Biochemist: What is the starting design, and how does it sit on its target, the bacterial regulatory protein RecX?

The target sequence is: MRNNDEMDLAIKYALRFGEIAVRQGFISRQQLRESLEEQVSNESYLRLRPRKLIGEILFEQGWMNQNQIEIVLQEIANNRR

The starting minibinder, 78 residues long, is: GDEEVRRILARAERKLRRVVRSGAPREEIEEWISLYRMRLPKSVRERNPGASEEEVQRRIKAAEEELRRIVRRVLREA

Here is the predicted structure of the unmutated complex.
Amino acid sequence: MRNNDEMDLAIKYALRFGEIAVRQGFISRQQLRESLEEQVSNESYLRLRPRKLIGEILFEQGWMNQNQIEIVLQEIANNRR
Amino acid sequence: GDEEVRRILARAERKLRRVVRSGAPREEIEEWISLYRMRLPKSVRERNPGASEEEVQRRIKAAEEELRRIVRRVLREA
Repeated sequence: MRNNDEMDLAIKYALRFGEIAVRQGFISRQQLRESLEEQVSNESYLRLRPRKLIGEILFEQGWMNQNQIEIVLQEIANNRR
Repeated sequence: GDEEVRRILARAERKLRRVVRSGAPREEIEEWISLYRMRLPKSVRERNPGASEEEVQRRIKAAEEELRRIVRRVLREA
């Protein structure tokens, strides 16, 4: 249960990141779905390695560049309440 | 020579302080750290085009260590 709570927060953040990236036109909804599936498939019950971040996955796939990632991060920061 | 790397690190420190002070969750802070970390290898390679892969990796590791010191400093002061 405790690991599920931390995974839920990571997925929630990744969804927010991804929805902004789709709205900005940087990725498609299908690319978002595929990146989220990869993020979940890389989770470890024992948390023995760092969680791969949604931005890292999108960059490694070639679907977002560093400037696009920064734009999404900046929007998230600007909208925080 | 490594003025671009230093500028990246200076921007990283300013941004991370702002993001941390705004109350951003850990995942958001980690994404910013990852973004700046991803920028370091490109800058090092562009500034050292004739360098061996071993030299490039040493410089990247040194820049990543400086980023880690920045992160520790920012989080300590938060």

Structural biologist: All the structures and binding effects here are computed, not measured. The binder lies on RecX mainly through its second helix, where Glu31, Trp32 and Leu35 gather around target Leu73. On that helix, Glu28, Arg37 and Arg39 form salt bridges with target Arg80, Glu56 and Glu70, respectively. From the first helix, Lys15 hydrogen-bonds to target Gln74, and Ser22 to target Arg80. Each mutant is compared with the parent, meaning the best design so far.

Biochemist: What does the binder edit Glu28→Gln do?

Structural biologist: Besides pairing with Arg80, Glu28 rests against target Tyr13 and Ile76. The edit is expected to hurt. No reliable bound arrangement emerges, so I can only infer that a neutral amide is a poor substitute in the salt bridge.

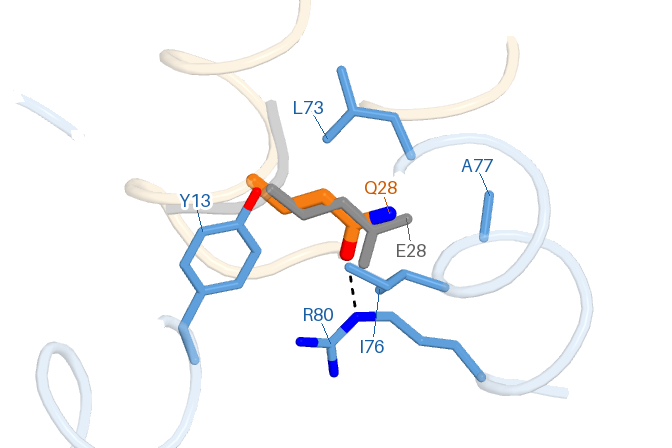
Glu28→Gln near target Tyr13, Ile76 and Arg80, with the old side chain gray, the new one orange and target residues blue. Dashes in these pictures mark polar contacts in a single prediction; the text goes by what most predictions agree on, which may be fewer bonds.

Biochemist: And Ser34→Ala, farther along that helix?

Structural biologist: Ser34 touches target Glu56 and hydrogen-bonds to it. Predicted binding is about the same, so the parent stays. Alanine still touches Glu56, and a salt bridge appears between binder Arg26 and target Glu6. The hydroxyl seems dispensable, though that new pairing could mask its loss.

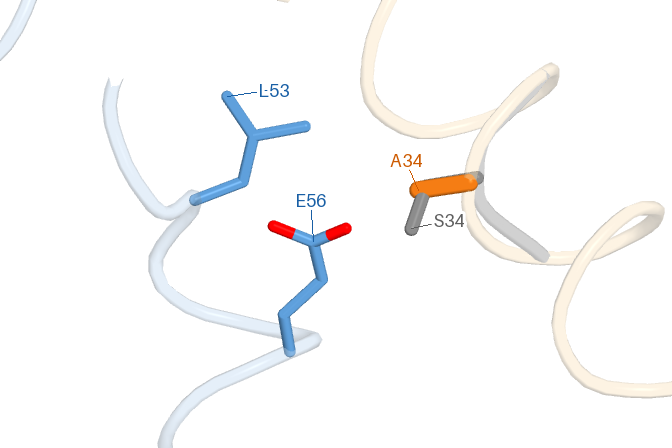
Ser34→Ala beside target Leu53 and Glu56.

Biochemist: What about Glu28→Asp?

Structural biologist: This shortens the side chain that reaches target Tyr13, Ile76 and Arg80, and it is expected to hurt. The mutant cannot be placed with confidence. Since aspartate keeps the charge, glutamate's length probably matters too.

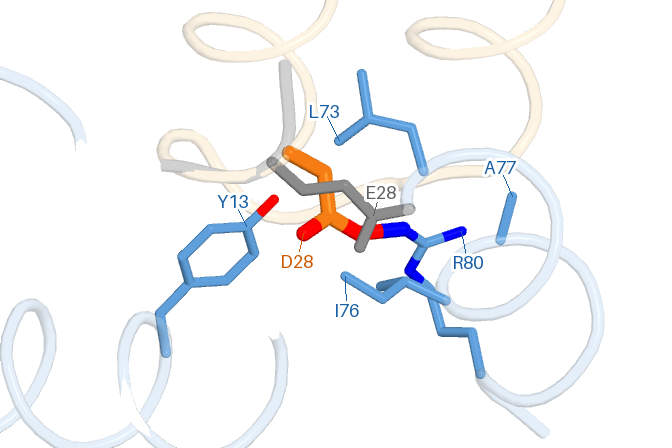
Glu28→Asp with target Tyr13, Ile76 and Arg80.

Biochemist: Next door, how does Glu27→Val fare?

Structural biologist: Glu27, early in the second helix, lies against Ala10 and Tyr13 on a target helix. Valine is expected to help greatly, and this mutant becomes the parent. It touches the same pair, while binder Glu28 loses contact with target Ile76. A compact hydrophobic group probably suits this patch better than a carboxylate, which is costly to shield from water.

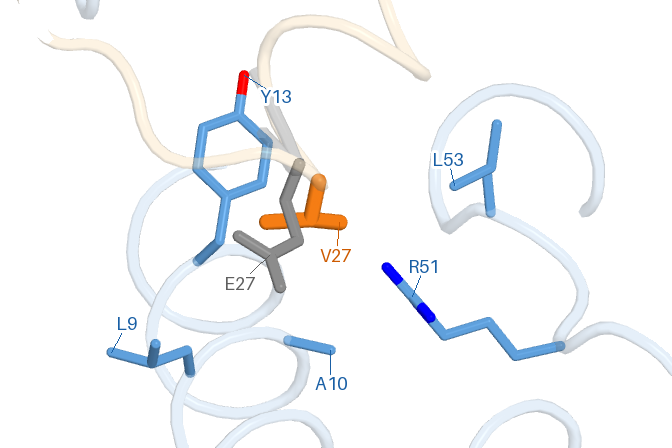
Glu27→Val near target Leu9, Ala10 and Tyr13.

Biochemist: With Val27 in place, what does Arg26→Leu do?

Structural biologist: In this parent, Arg26 makes a salt bridge to target Glu6. Replacing it is expected to hurt. Leucine finds no lasting partner on RecX, so the edit apparently gives up a charge pair for nothing in return.

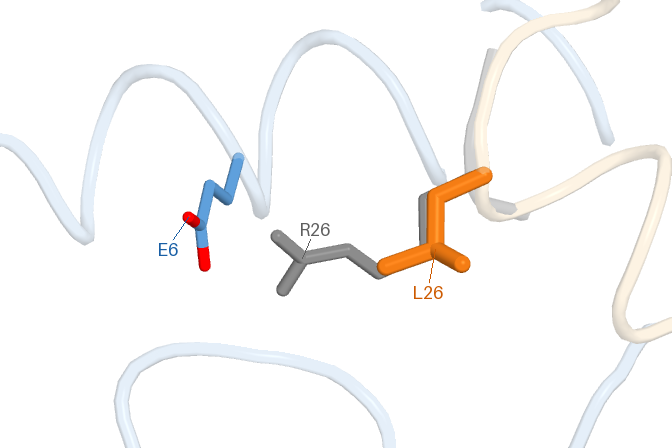
Arg26→Leu beside target Glu6.

Biochemist: And Ala24→Lys?

Structural biologist: Ala24 sits in the loop before the second helix and just grazes target Arg80. Lysine is expected to hurt badly. There is no dependable model of the complex, but a long, positive side chain might crowd or repel that arginine.

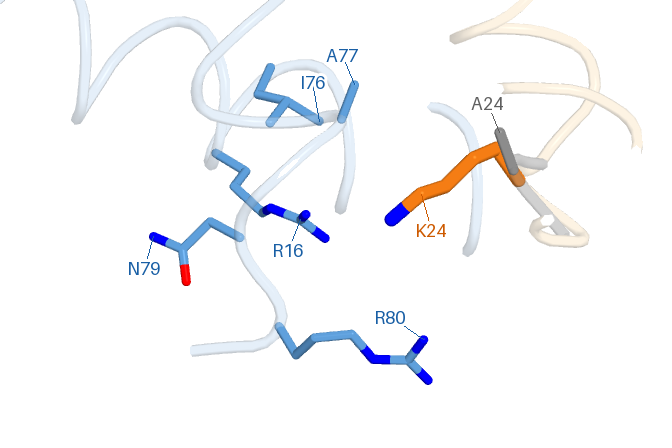
Ala24→Lys near target Arg16, Ile76 and Arg80.

Biochemist: What happens with Glu31→Val?

Structural biologist: Glu31 lies against target Tyr13, Leu53 and Leu73 and hydrogen-bonds to the backbone of Ile54 and Gly55. The change is expected to hurt. Valine keeps the packing without those bonds, and binder Glu30 loses touch with Leu53. The likely cost is leaving the target's backbone amides without an acceptor.

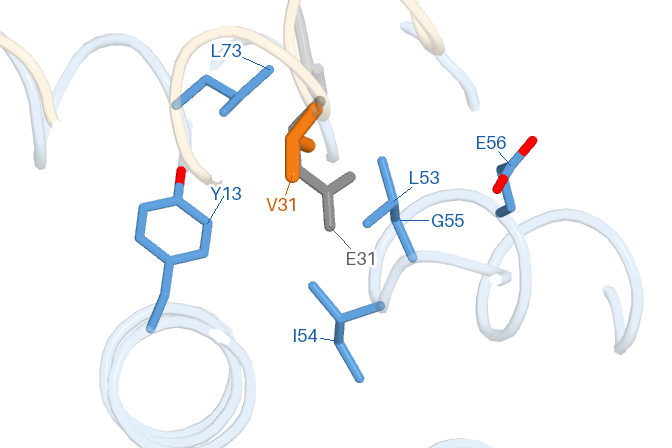
Glu31→Val among target Tyr13, Leu53, Ile54, Gly55 and Leu73.

Biochemist: How about Ser34→Trp?

Structural biologist: Serine's only partner is target Glu56. Tryptophan is expected to help a great deal, and it joins Val27 in the parent. Its ring spans target Glu56, Phe59 and Ile69, plausibly covering hydrophobic surface that neither serine nor alanine reaches.

Other contacts shift too. Binder Pro25 meets target Leu9, and Glu31 gains a hydrogen bond to Tyr13 and packing against Gly55 while losing its bond to the Ile54 backbone. Binder Leu35 gives up Ile69 and Leu73.

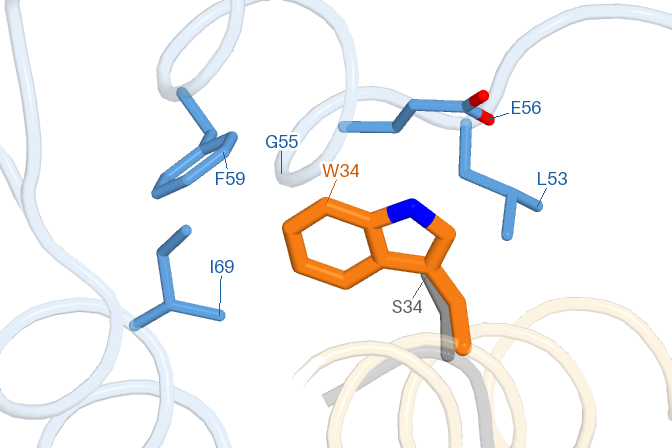
Ser34→Trp with target Glu56, Phe59 and Ile69.

Biochemist: On that parent, what does Glu31→Gln do?

Structural biologist: Glu31 now hydrogen-bonds to target Tyr13 and the backbone of Gly55 and Glu56, while also touching Leu53, Ile54 and Leu73. Glutamine is expected to make little difference, and glutamate stays. The amide retains most of the packing and the bonds to Tyr13 and Gly55, suggesting that hydrogen bonding matters more here than charge.

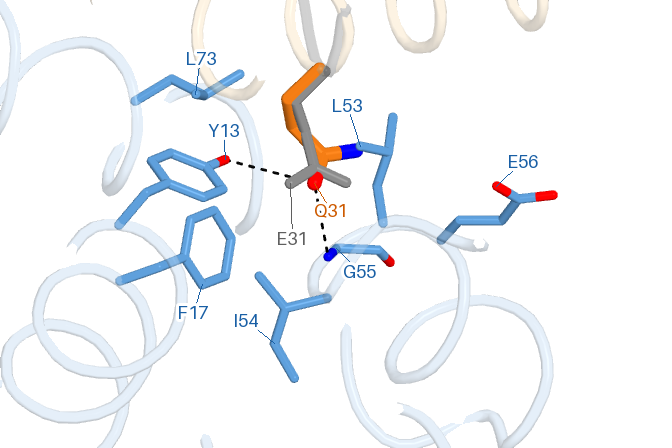
Glu31→Gln near target Tyr13, Gly55 and Glu56.

Biochemist: And Glu31→Pro?

Structural biologist: This replaces the same link to target Tyr13, Gly55 and Glu56, and is expected to hurt. Proline touches Tyr13, Leu53 and Leu73 but makes none of the hydrogen bonds, and it may also strain the helix. Binder Gly23 and Ala24 pick up target Arg80 and Glu28 regains Ile76, while Pro25 loses Leu9 and Glu30 loses Leu53. The added contacts apparently do not compensate.

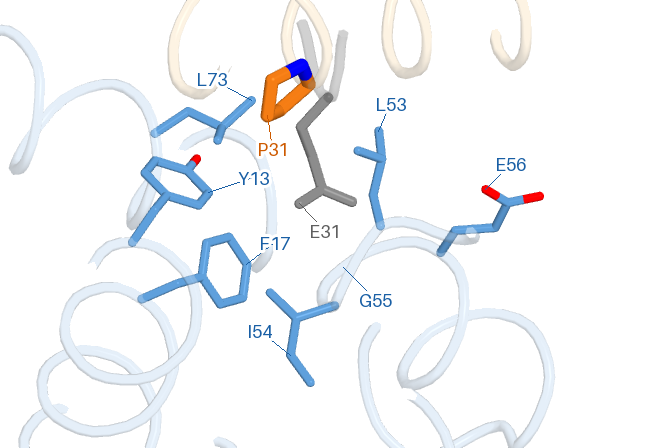
Glu31→Pro among target Tyr13, Leu53, Gly55 and Leu73.

Biochemist: What is predicted for Glu28→Asn?

Structural biologist: In the parent, Glu28 leans on target Tyr13 and pairs with Arg80. Asparagine is expected to hurt severely. It still meets Tyr13, but the salt bridge goes, as does binder Ser22's hydrogen bond to Arg80. Releasing both holds on that arginine is the likely cause.

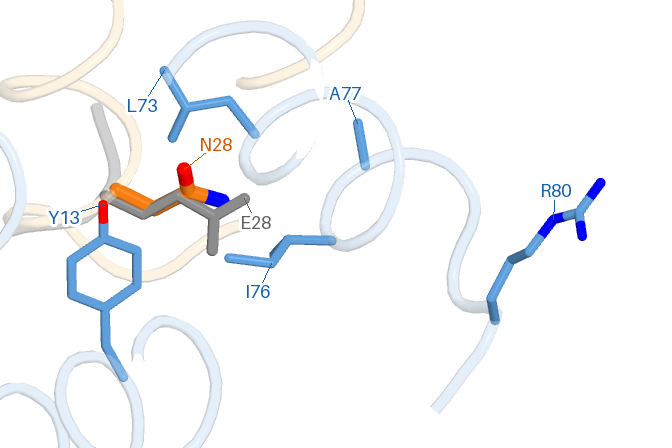
Glu28→Asn beside target Tyr13 and Arg80.

Biochemist: And Glu28→Arg?

Structural biologist: That reverses the charge beside target Tyr13 and Arg80. It too is expected to hurt badly. Arginine contacts Tyr13 and Ile76, and binder Leu35 recovers target Ile69, yet both links to Arg80 disappear again. Extra packing seems unable to offset that loss, and the like charges may repel.

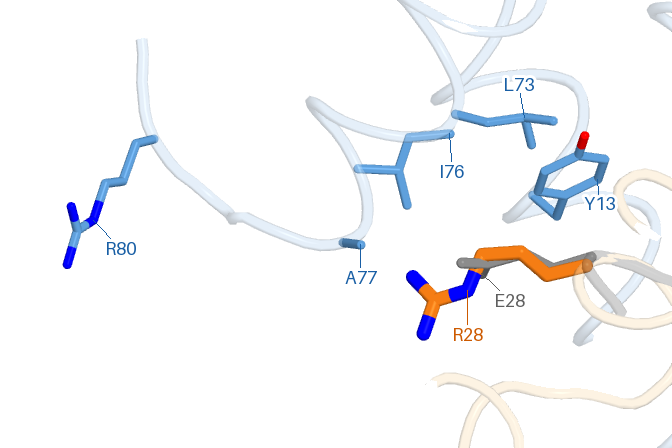
Glu28→Arg with target Tyr13, Ile76 and Arg80.

Biochemist: How does Glu30→Arg fare?

Structural biologist: Glu30, on the second helix, rests against Leu53 in a target loop. This edit is expected to help, and it is carried into the parent. Arginine also rests on Leu53, so the contacts do not explain the gain.

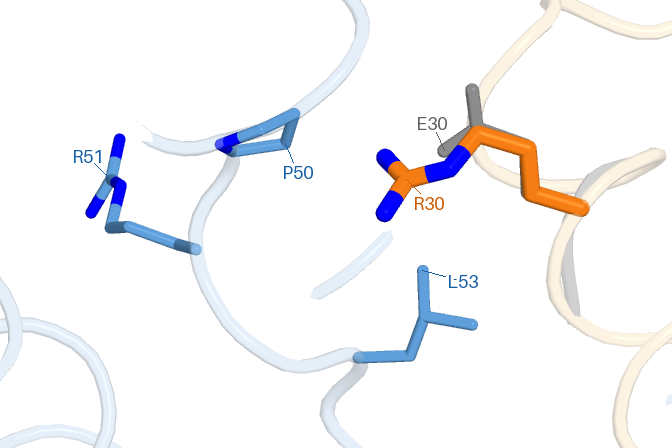
Glu30→Arg near target Pro50, Arg51 and Leu53.

Biochemist: What does Glu31→Val do in this background?

Structural biologist: Glu31 still bonds to target Tyr13 and the backbone of Gly55 and Glu56. Here valine is expected to hurt greatly. It keeps only packing against Tyr13, Leu53 and Leu73, and binder Pro25 leaves target Leu9. The penalty is larger than before, perhaps because there is now a Tyr13 hydrogen bond to lose as well.

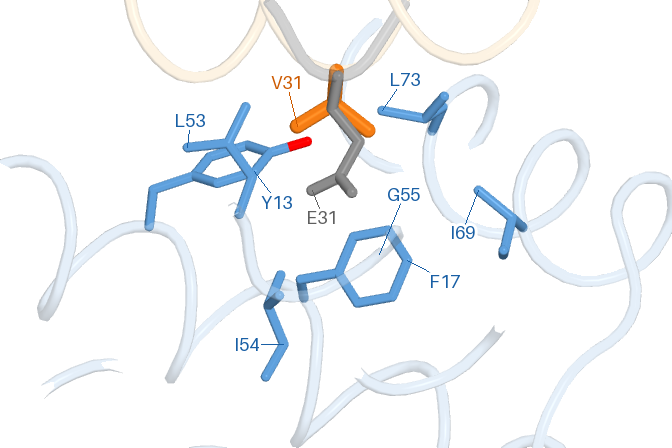
Glu31→Val with target Tyr13, Leu53, Gly55 and Leu73.

Biochemist: What about Arg30→Ser?

Structural biologist: Arg30's partner is target Leu53. Swapping in serine is expected to hurt, although that contact persists. Arginine's charge or stronger helix preference might contribute, but the contacts again leave the reason open.

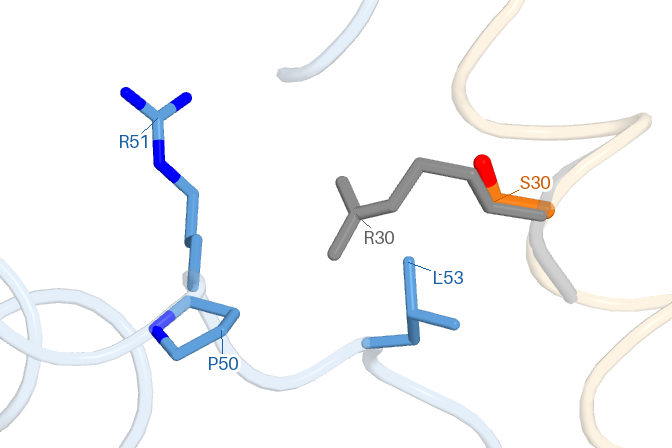
Arg30→Ser beside target Pro50, Arg51 and Leu53.

Biochemist: And Glu31→Asn?

Structural biologist: The glutamate links target Tyr13 with the Gly55 and Glu56 backbone, and exchanging it for asparagine is expected to hurt. Packing against Tyr13, Leu53 and Leu73 survives, but the hydrogen bonds do not. Binder Trp32 gains target Gln74 and Leu35 gains Leu73, while Pro25 loses Leu9. Since glutamine is tolerated, asparagine is probably just too short.

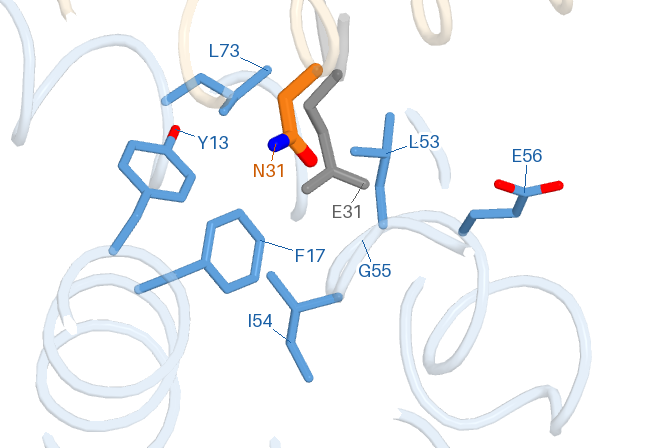
Glu31→Asn near target Tyr13, Gly55 and Glu56.

Biochemist: Which design comes out best overall?

Structural biologist: The one carrying Glu27→Val + Glu30→Arg + Ser34→Trp. Together these edits are expected to help greatly relative to the start, and the interface is modelled with confidence.

Its sequence is: GDEEVRRILARAERKLRRVVRSGAPRVEIREWIWLYRMRLPKSVRERNPGASEEEVQRRIKAAEEELRRIVRRVLREA

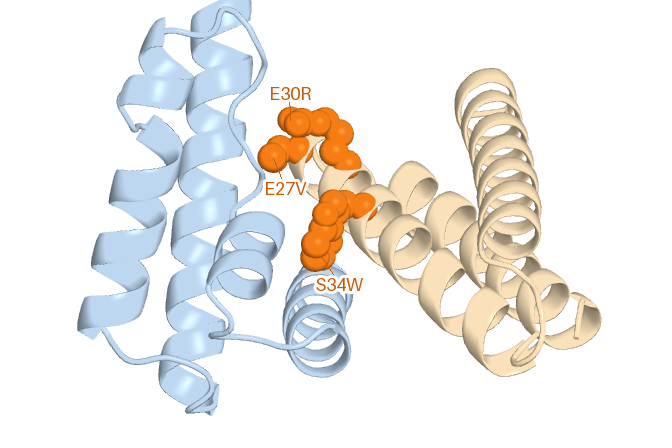
The final complex, with the target pale blue, the binder pale orange and the side chains that differ from the start as orange spheres.

Biochemist: So what does this target want from a binder?

Structural biologist: The predictions favor a helix with two polar anchors flanked by hydrophobic contacts. Binder position 28 needs glutamate, apparently for both its charge and its reach to target Arg80. Position 31 needs glutamate or glutamine, long enough to hydrogen-bond to target Tyr13 and the backbone around Gly55. On either side, valine at 27 suits target Ala10 and Tyr13, and tryptophan at 34 reaches target Phe59 and Ile69. Arginine is preferred at 30 and, over leucine, at 26. Binder Trp32, Leu35, Met38 and Arg39 extend the interface, though no mutant tests them.

The changes to avoid are shortening either anchor, removing or reversing the charge at 28, putting valine or proline at 31, and placing lysine at 24 beside target Arg80.